# Substitutions in a nanobody designed against a hemerythrin-like protein

The target was a hemerythrin-like domain-containing protein from Xanthomonadales.

Target sequence: MGFFDRLFGKKESQPAPVATHHAGTPRGISYDPTLIERLKGDHEDLVALYQRIGTLLEAGQFGDIRSELVNFKTRFEAHILTENVRFYVYLEQNLPDAHDMELMRDFRREMNTIARGVVDFVKKYQFAAFDATVREQFVNDYGAVGALLAQRIEREESNLYPLYQSA

Starting nanobody, numbered sequentially rather than by an antibody scheme: QLQLVESGGGLVQPGGSLRLSCEASGFTVSTVSVGWYRQAPGKQRELVAFIIPFGVTIYADSVKGRFTISRDNAKNTVYLQMNSLRPEDTAIYYCAAYPSGDPDGRKYWGKGTPVTVSS

Here is the predicted structure of the unmutated complex.
């Protein structure tokens, strides 16, 4: 069990279903044919927000950077939550192949490190005063996190999301 | 292994132009952030320009409007077009990249290409 599994395992595996639904229904979740398109849409929205932060930096609008960082974190965390409670729960219940299961768990571990890095980046700067030193640090961190996001999105959409199939 | 090779430096008169190239091997420049840095004699290395995978470019205040960073994915190369050069632009210029995307990932540096701006 890797560091990522400890960080996400309990939160991901179950919010328990509210006891308002079907007696006798298996605890798993059903295939959602709209899920992947929603997750890809989230990726497009996150990229647009990230790009906007860079535009604000170039314009010297540092107060707006802080608010957009918080907005980005909020949307990023919501996206991760959806992946954890919908996508990964379904895959863990329904992937028959041990190789694909291992691939999924490797990606999940990697995503959890990326998620912590993104959250730490926002926390570092959401209340920062942007003097020349902080601006230089921010540009370096912005570049590193940007590379991380781009790599992760590409791998998810190309290799991971195709594993999500009905039955 | 990953390599970054800078080229295009040289001696130029004030007001002149140079184009620096950073050719990457061992990774694809479209999937990483790449920056140009410079170090003048006796000074700390400073960021000049940066490009992220999503196409955002960022410039130091001292070069805005004069320098342009761009990426050619077919040649796996990042460029720095330097116009209206001034003596204070004299430095060794380094290319750097974050090729892994891992939060603990290493920033990789080229060996540098010298630029001298003098009459």
């Amino acid at each position: 069990m890797g560091f990522f599994d400890r960080l996400f395992g309990k939160k991901e595996s179950q919010p328990a279903p509210v006891a308002t639904h079907h007696a006798g229904t298996p605890r798993g979740i059903s295939y959602d044919p709209t899920l992947i398109e929603r997750l890809k849409g989230d990726h497009e929205d996150l990229v647009a927000l990230y790009q906007r932060i860079g535009t604000l930096l170039e314009a010297g609008q540092f107060g707006d950077i802080r608010s957009e960082l918080v907005n980005f974190k909020t949307r990023f965390e919501a996206h991760i939550l959806t992946e954890n409670v919908r996508f990964y729960v379904y895959l863990e219940q329904n992937l028959p192949d041990a190789h694909d299961m291992e691939l999924m768990r490797d990606f999940r571990r990697e995503m959890n490190t990326i998620a912590r890095g993104v959250v730490d980046f926002v926390k570092k700067y959401q209340f920062a005063a942007f003097d020349a030193t902080v601006r230089e640090q921010f540009v370096n961190d912005y570049g590193a996190v940007g590379a991380l996001l781009a790599q992760r999105i590409e791998r998810e959409e190309s290799n991971l999301y195709p594993l999500y199939q009905s039955a | 292994q990953l390599q970054l090779v800078e080229s295009g430096g040289g001696l130029v008169q004030p007001g002149g132009s140079l184009r620096l190239s950073c050719e990457a091997s061992g990774f694809t420049v479209s999937t990483v952030s790449v920056g140009w840095y410079r170090q003048a004699p006796g000074k700390q290395r400073e960021l000049v320009a940066f490009i992220i995978p999503f196409g955002v470019t960022i410039y130091a205040d001292s070069v805005k409007g004069r320098f342009t960073i761009s990426r050619d994915n077919a040649k796996n190369t990042v460029y720095l077009q330097m116009n209206s050069l001034r003596p204070e632009d004299t430095a060794i210029y380094y290319c750097a990249a974050y090729p892994s995307g891992d939060p603990d990932g290493r920033k990789y540096w080229g060996k540098g290409t010298p630029v001298t701006v003098s009459s």

All structures and outcomes described here were computed predictions, and none was measured in an experiment.

Trial 1. Lys107 to Pro replaced a binder residue in CDR3 that only grazed target Asn140. The substitution was predicted to diminish binding severely, so the starting design remained the baseline. No reliable pose emerged. Since the original contact was slight, proline probably harmed the backbone conformation at the base of the loop.

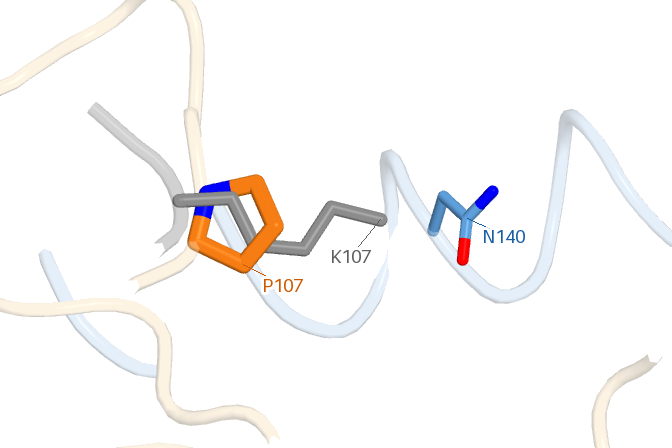
Lys107 to Pro beside target Asn140, with the old side chain gray, the new one orange and the target blue. Throughout, dashed lines are the polar contacts of just the one model drawn; the text follows the consensus of the predictions, so the two can differ.

Trial 2. Phe54 to Ser and Thr57 to Pro were combined in CDR2. Phe54 had rested against target Val47, Tyr50, Gln51, Gly146, Leu149 and Ala150, its backbone hydrogen-bonded to Gln51, while Thr57 had brushed target Glu58. The pair was predicted to diminish binding greatly and was discarded. The binder could not be placed with confidence; lost aromatic packing, a constrained backbone or both may have been responsible.

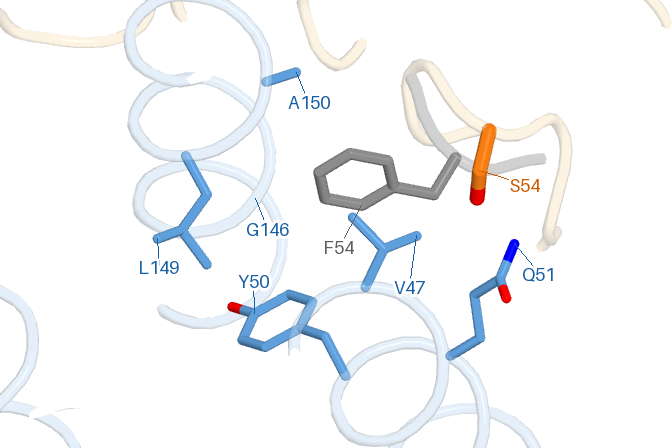
Phe54 to Ser, overlaid on the earlier pose, with target Val47, Tyr50, Gln51, Gly146, Leu149 and Ala150.

Trial 3. Phe54 to Pro altered only the residue that bridged those target helices. It was predicted to diminish binding sharply, and the baseline stood. Again no dependable pose was found, plausibly because proline could not span the largely nonpolar patch covered by the phenyl ring.

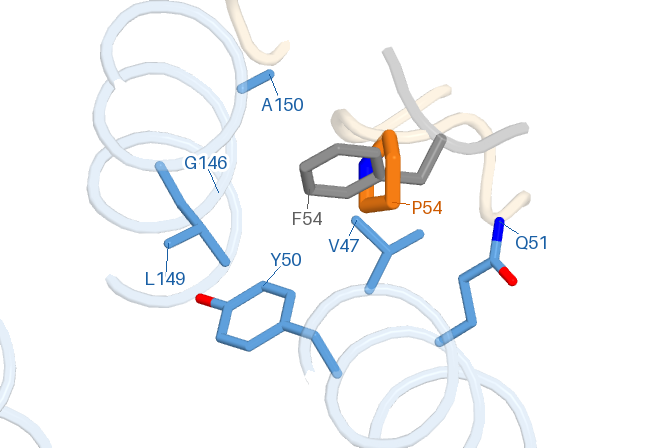
Phe54 to Pro among target Val47, Tyr50, Gln51, Gly146, Leu149 and Ala150.

Trial 4. Ile52 to Phe enlarged a CDR2 side chain lying against target Tyr50 and Tyr142. Predicted to boost binding, this variant became the baseline. The pose shifted, with Phe52 meeting target Val139, Tyr142 and Gly143, and binder Val56 reaching both tyrosines. Fuller packing apparently outweighed the losses, which included a hydrogen bond from binder Tyr37 to target Asn140.

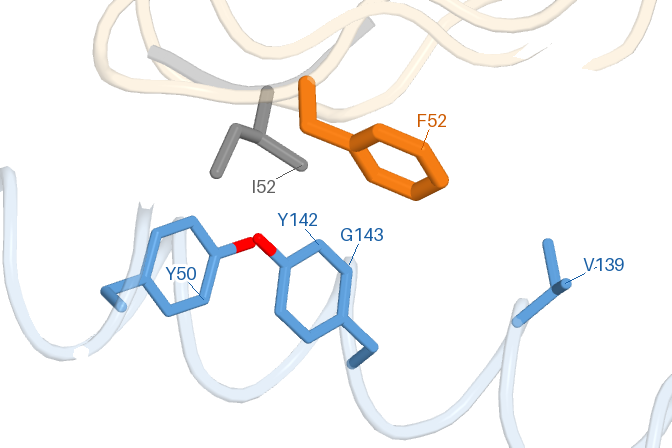
Ile52 to Phe with target Tyr50, Val139, Tyr142 and Gly143.

Trial 5. Val32 to Ser in CDR1 accompanied Asp102 to Ile in CDR3. The valine had made no consistent contact, and the aspartate had skimmed target Ala144. Together they were predicted to boost binding substantially, and both were kept. Ser32 and Ile102 only grazed target Ala147 and Gln151, respectively, but binder Thr31 and Pro53 gained packing against target Ala150, as did binder Tyr98 against target Gly143. The benefit may therefore have come indirectly through loop positioning, and it could not be assigned to either substitution alone.

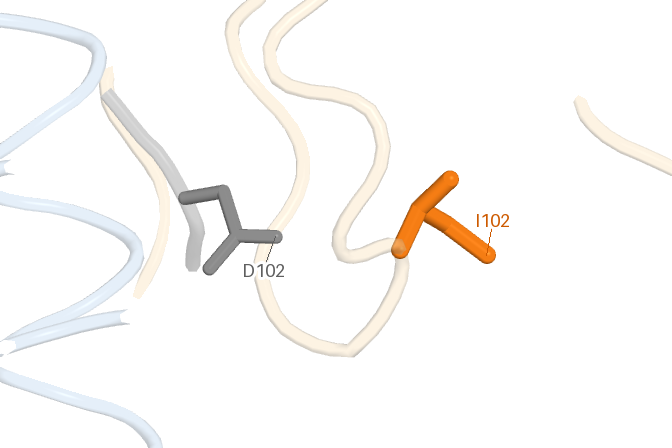
Asp102 to Ile, with the old binder overlaid on the new pose and no target residue near enough to draw.

Trial 6. Ser100 to Gly removed a CDR3 side chain at a position in marginal contact with target Ala147 and Gln151. The substitution was predicted to boost binding and joined the baseline. Glycine made the same faint contacts, but binder Thr31 gained packing and a hydrogen bond with target Gln151, and binder Phe50 met target Val139. A smaller, more flexible residue may have let the neighboring loops settle.

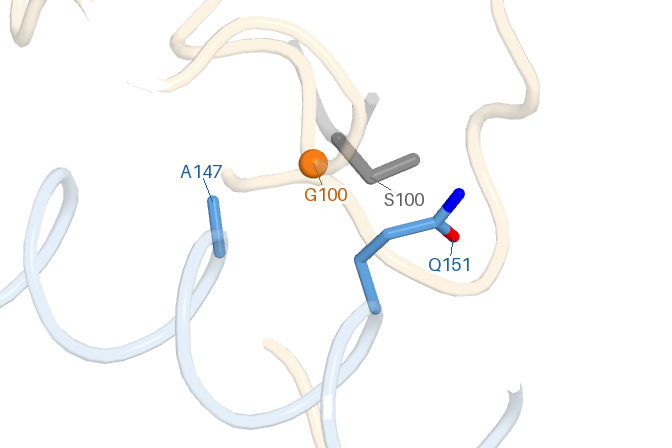
Ser100 to Gly near target Ala147 and Gln151.

Trial 7. Tyr98 to Phe took the hydroxyl from a CDR3 ring lying over target Asn140, Gly143 and Ala144. Predicted binding was essentially unchanged, and tyrosine stayed. Phenylalanine covered the same residues, suggesting that the ring supplied the useful contact.

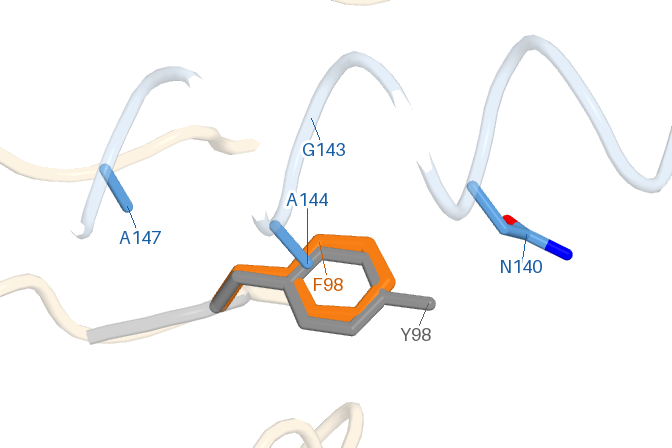
Tyr98 to Phe with target Asn140, Gly143, Ala144 and Ala147.

Trial 8. Thr31 to Ser in CDR1 was paired with Gly100 to Tyr in CDR3. Thr31 had contacted target Ala150 and Gln151, hydrogen-bonding to the latter, while Gly100 had scarcely reached target Ala147 and Gln151. The combination was predicted to diminish binding and was dropped. Tyr100 lay against target Ala150, Gln151 and Glu154, but Ser31 kept only glancing contacts, and binder Phe52 lost touch with target Tyr50. Tyrosine may have crowded CDR1, or threonine's methyl group may have been missed.

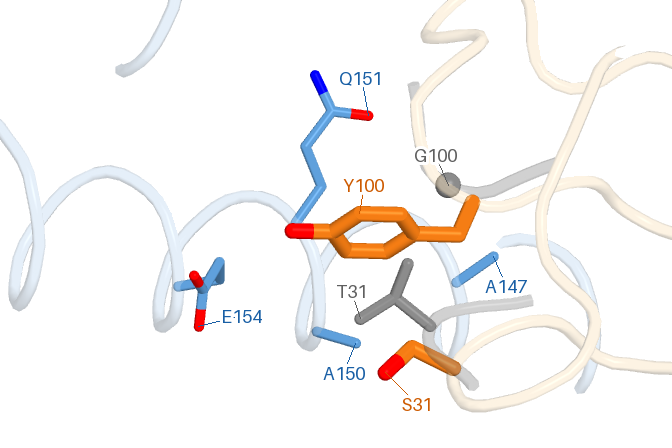
Thr31 to Ser and Gly100 to Tyr with target Ala147, Ala150, Gln151 and Glu154.

Trial 9. Phe52 to Tyr added a hydroxyl to the CDR2 ring, which by then touched target Tyr50, Tyr142 and Gly143. Binding was predicted to hold steady, so the baseline kept phenylalanine. Tyr52 preserved those contacts and hydrogen-bonded to the backbone of target Val139, perhaps only repaying the cost of removing water from the hydroxyl.

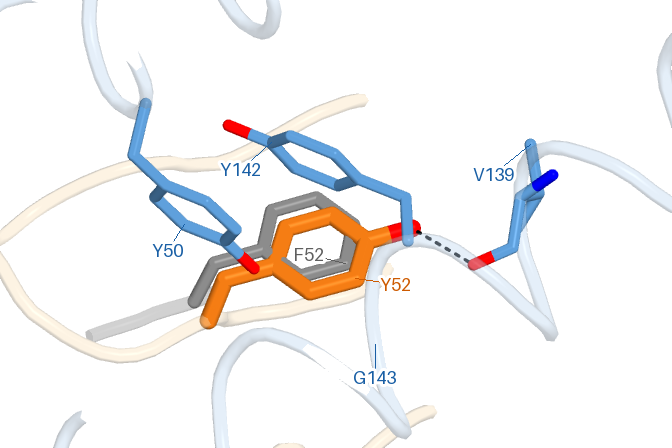
Phe52 to Tyr beside target Tyr50, Val139, Tyr142 and Gly143.

Trial 10. Ser33 to Val changed a CDR1 residue that sat against target Gly143 and hydrogen-bonded to its backbone. Valine was predicted to diminish binding drastically and was not retained. It still touched Gly143 but lacked the bond, and the hydrogen bonds from binder Thr31 and Tyr37 to target Gln151 and Asn140 also disappeared. This close approach to the helix seemed to require a small, polar side chain.

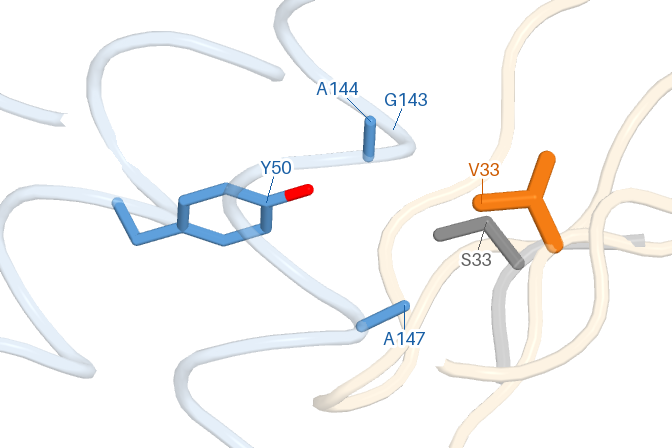
Ser33 to Val with target Tyr50, Gly143, Ala144 and Ala147.

Trial 11. Pro53 to Phe replaced the CDR2 residue nestled against target Gly146 and Ala150. This was predicted to diminish binding severely, leaving the baseline in place. No trustworthy pose resulted. Compact proline likely suited the surface formed by these small residues, and may also have held the loop in shape.

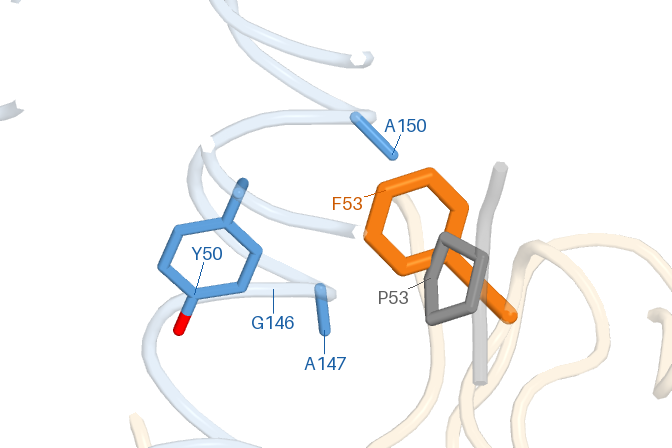
Pro53 to Phe near target Tyr50, Gly146, Ala147 and Ala150.

Trial 12. Phe54 to Ile put an aliphatic side chain in place of the CDR2 ring touching target Val47, Tyr50, Gln51 and Ala150. The substitution was predicted to diminish binding greatly and was set aside. In a shifted pose, Ile54 lost Ala150 and the backbone hydrogen bond to Gln51, while binder Thr31 lost its hold on target Ala150 and Gln151. Hydrophobicity without the ring's reach and shape appeared insufficient.

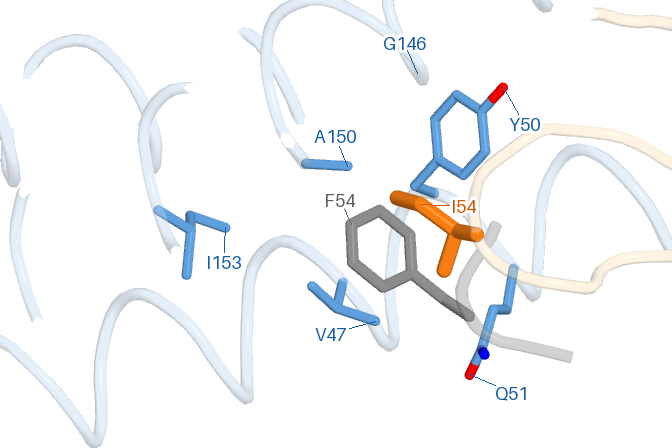
Phe54 to Ile among target Val47, Tyr50, Gln51, Gly146, Ala150 and Ile153.

Trial 13. Thr31 to Phe exchanged the CDR1 residue that touched target Ala150 and hydrogen-bonded to Gln151. Little difference in binding was predicted, and threonine remained. The ring lay across target Ala150, Gln151 and Glu154, so broader packing may have offset the missing bond.

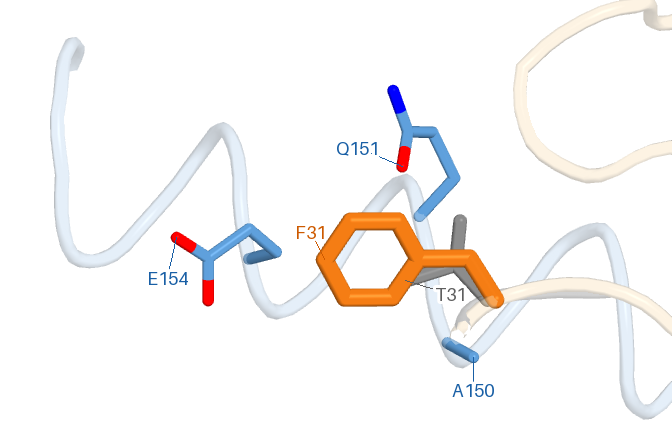
Thr31 to Phe with target Ala150, Gln151 and Glu154.

Trial 14. Gly101 to Leu added a side chain where CDR3 lightly touched target Gln151. Predicted binding stayed level, and the baseline was unchanged. Leu101 contacted target Gln151 and Arg155, and its backbone and that of binder Pro99 hydrogen-bonded to Gln151. These added contacts did not explain the neutral outcome.

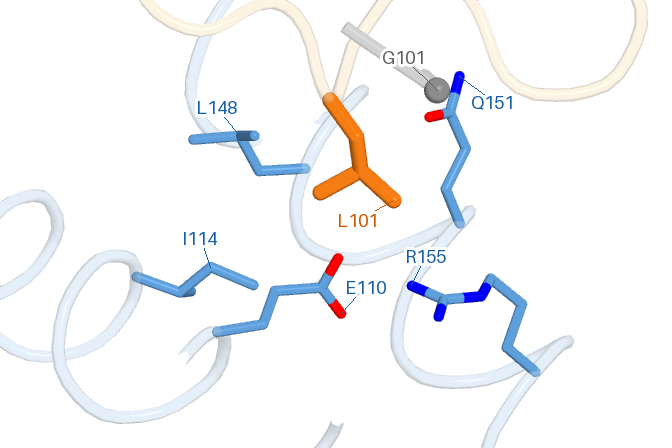
Gly101 to Leu with target Glu110, Ile114, Leu148, Gln151 and Arg155.

Trial 15. Phe54 to Tyr placed a hydroxyl on the CDR2 ring seated among target Val47, Tyr50, Gln51 and Ala150. It was predicted to diminish binding, and phenylalanine was kept. Tyr54 maintained the same contacts, although binder Phe50 parted from target Val139. The hydroxyl was possibly unfavorable in this mostly nonpolar site, while the retained ring may have made the loss milder than with other replacements here.

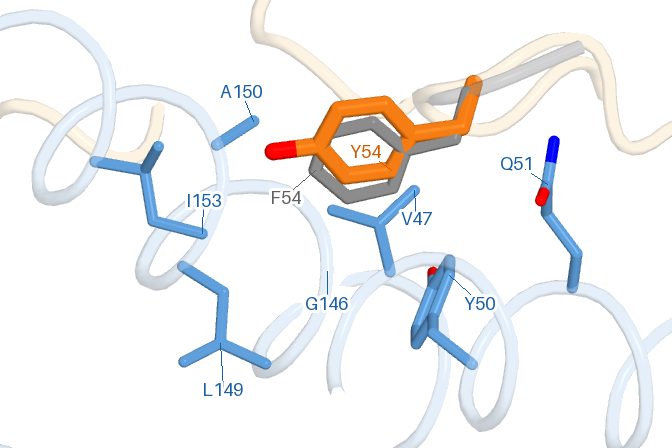
Phe54 to Tyr among target Val47, Tyr50, Gln51, Gly146, Leu149, Ala150 and Ile153.

The best design overall was the baseline established in trial 6. Its substitutions, Val32 to Ser, Ile52 to Phe, Ser100 to Gly and Asp102 to Ile, were together predicted to boost binding greatly over the start, and its interface was modelled with confidence.

Final sequence: QLQLVESGGGLVQPGGSLRLSCEASGFTVSTSSVGWYRQAPGKQRELVAFIFPFGVTIYADSVKGRFTISRDNAKNTVYLQMNSLRPEDTAIYYCAAYPGGIPDGRKYWGKGTPVTVSS

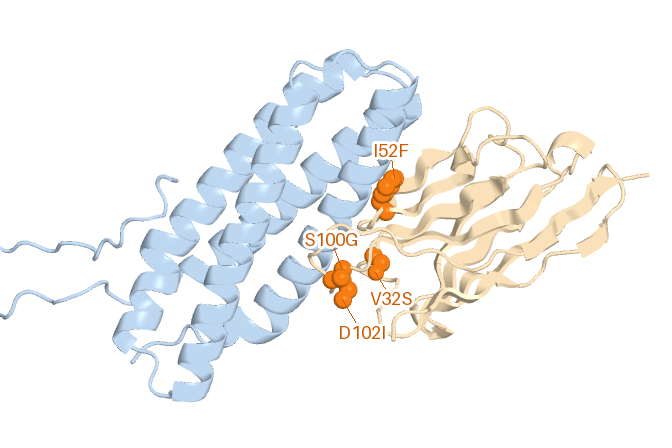
The final complex, with the target pale blue, the binder pale orange and side chains differing from the start as orange spheres.

The predictions favored a binder that pressed a nonpolar CDR2 against the target's helices, with phenylalanine at 54, proline at 53 and phenylalanine or tyrosine at 52. They also favored a small hydrogen-bonding serine at 33, glycine at 100, and Ser32 together with Ile102. Position 98 accepted either ring tested, 31 accepted threonine or phenylalanine, and 101 accepted glycine or leucine. Binder Phe50, Val56 and Ile58 extended the packing, Tyr37 bonded to target Asn140, and binder Tyr59 and Lys64 engaged target Glu58, although none of these was varied. The predictions argued against replacing Phe54, even with tyrosine, and against a bulky residue at 53, valine at 33, proline at 107, or Ser31 combined with Tyr100. Extra contacts alone did not ensure stronger predicted binding.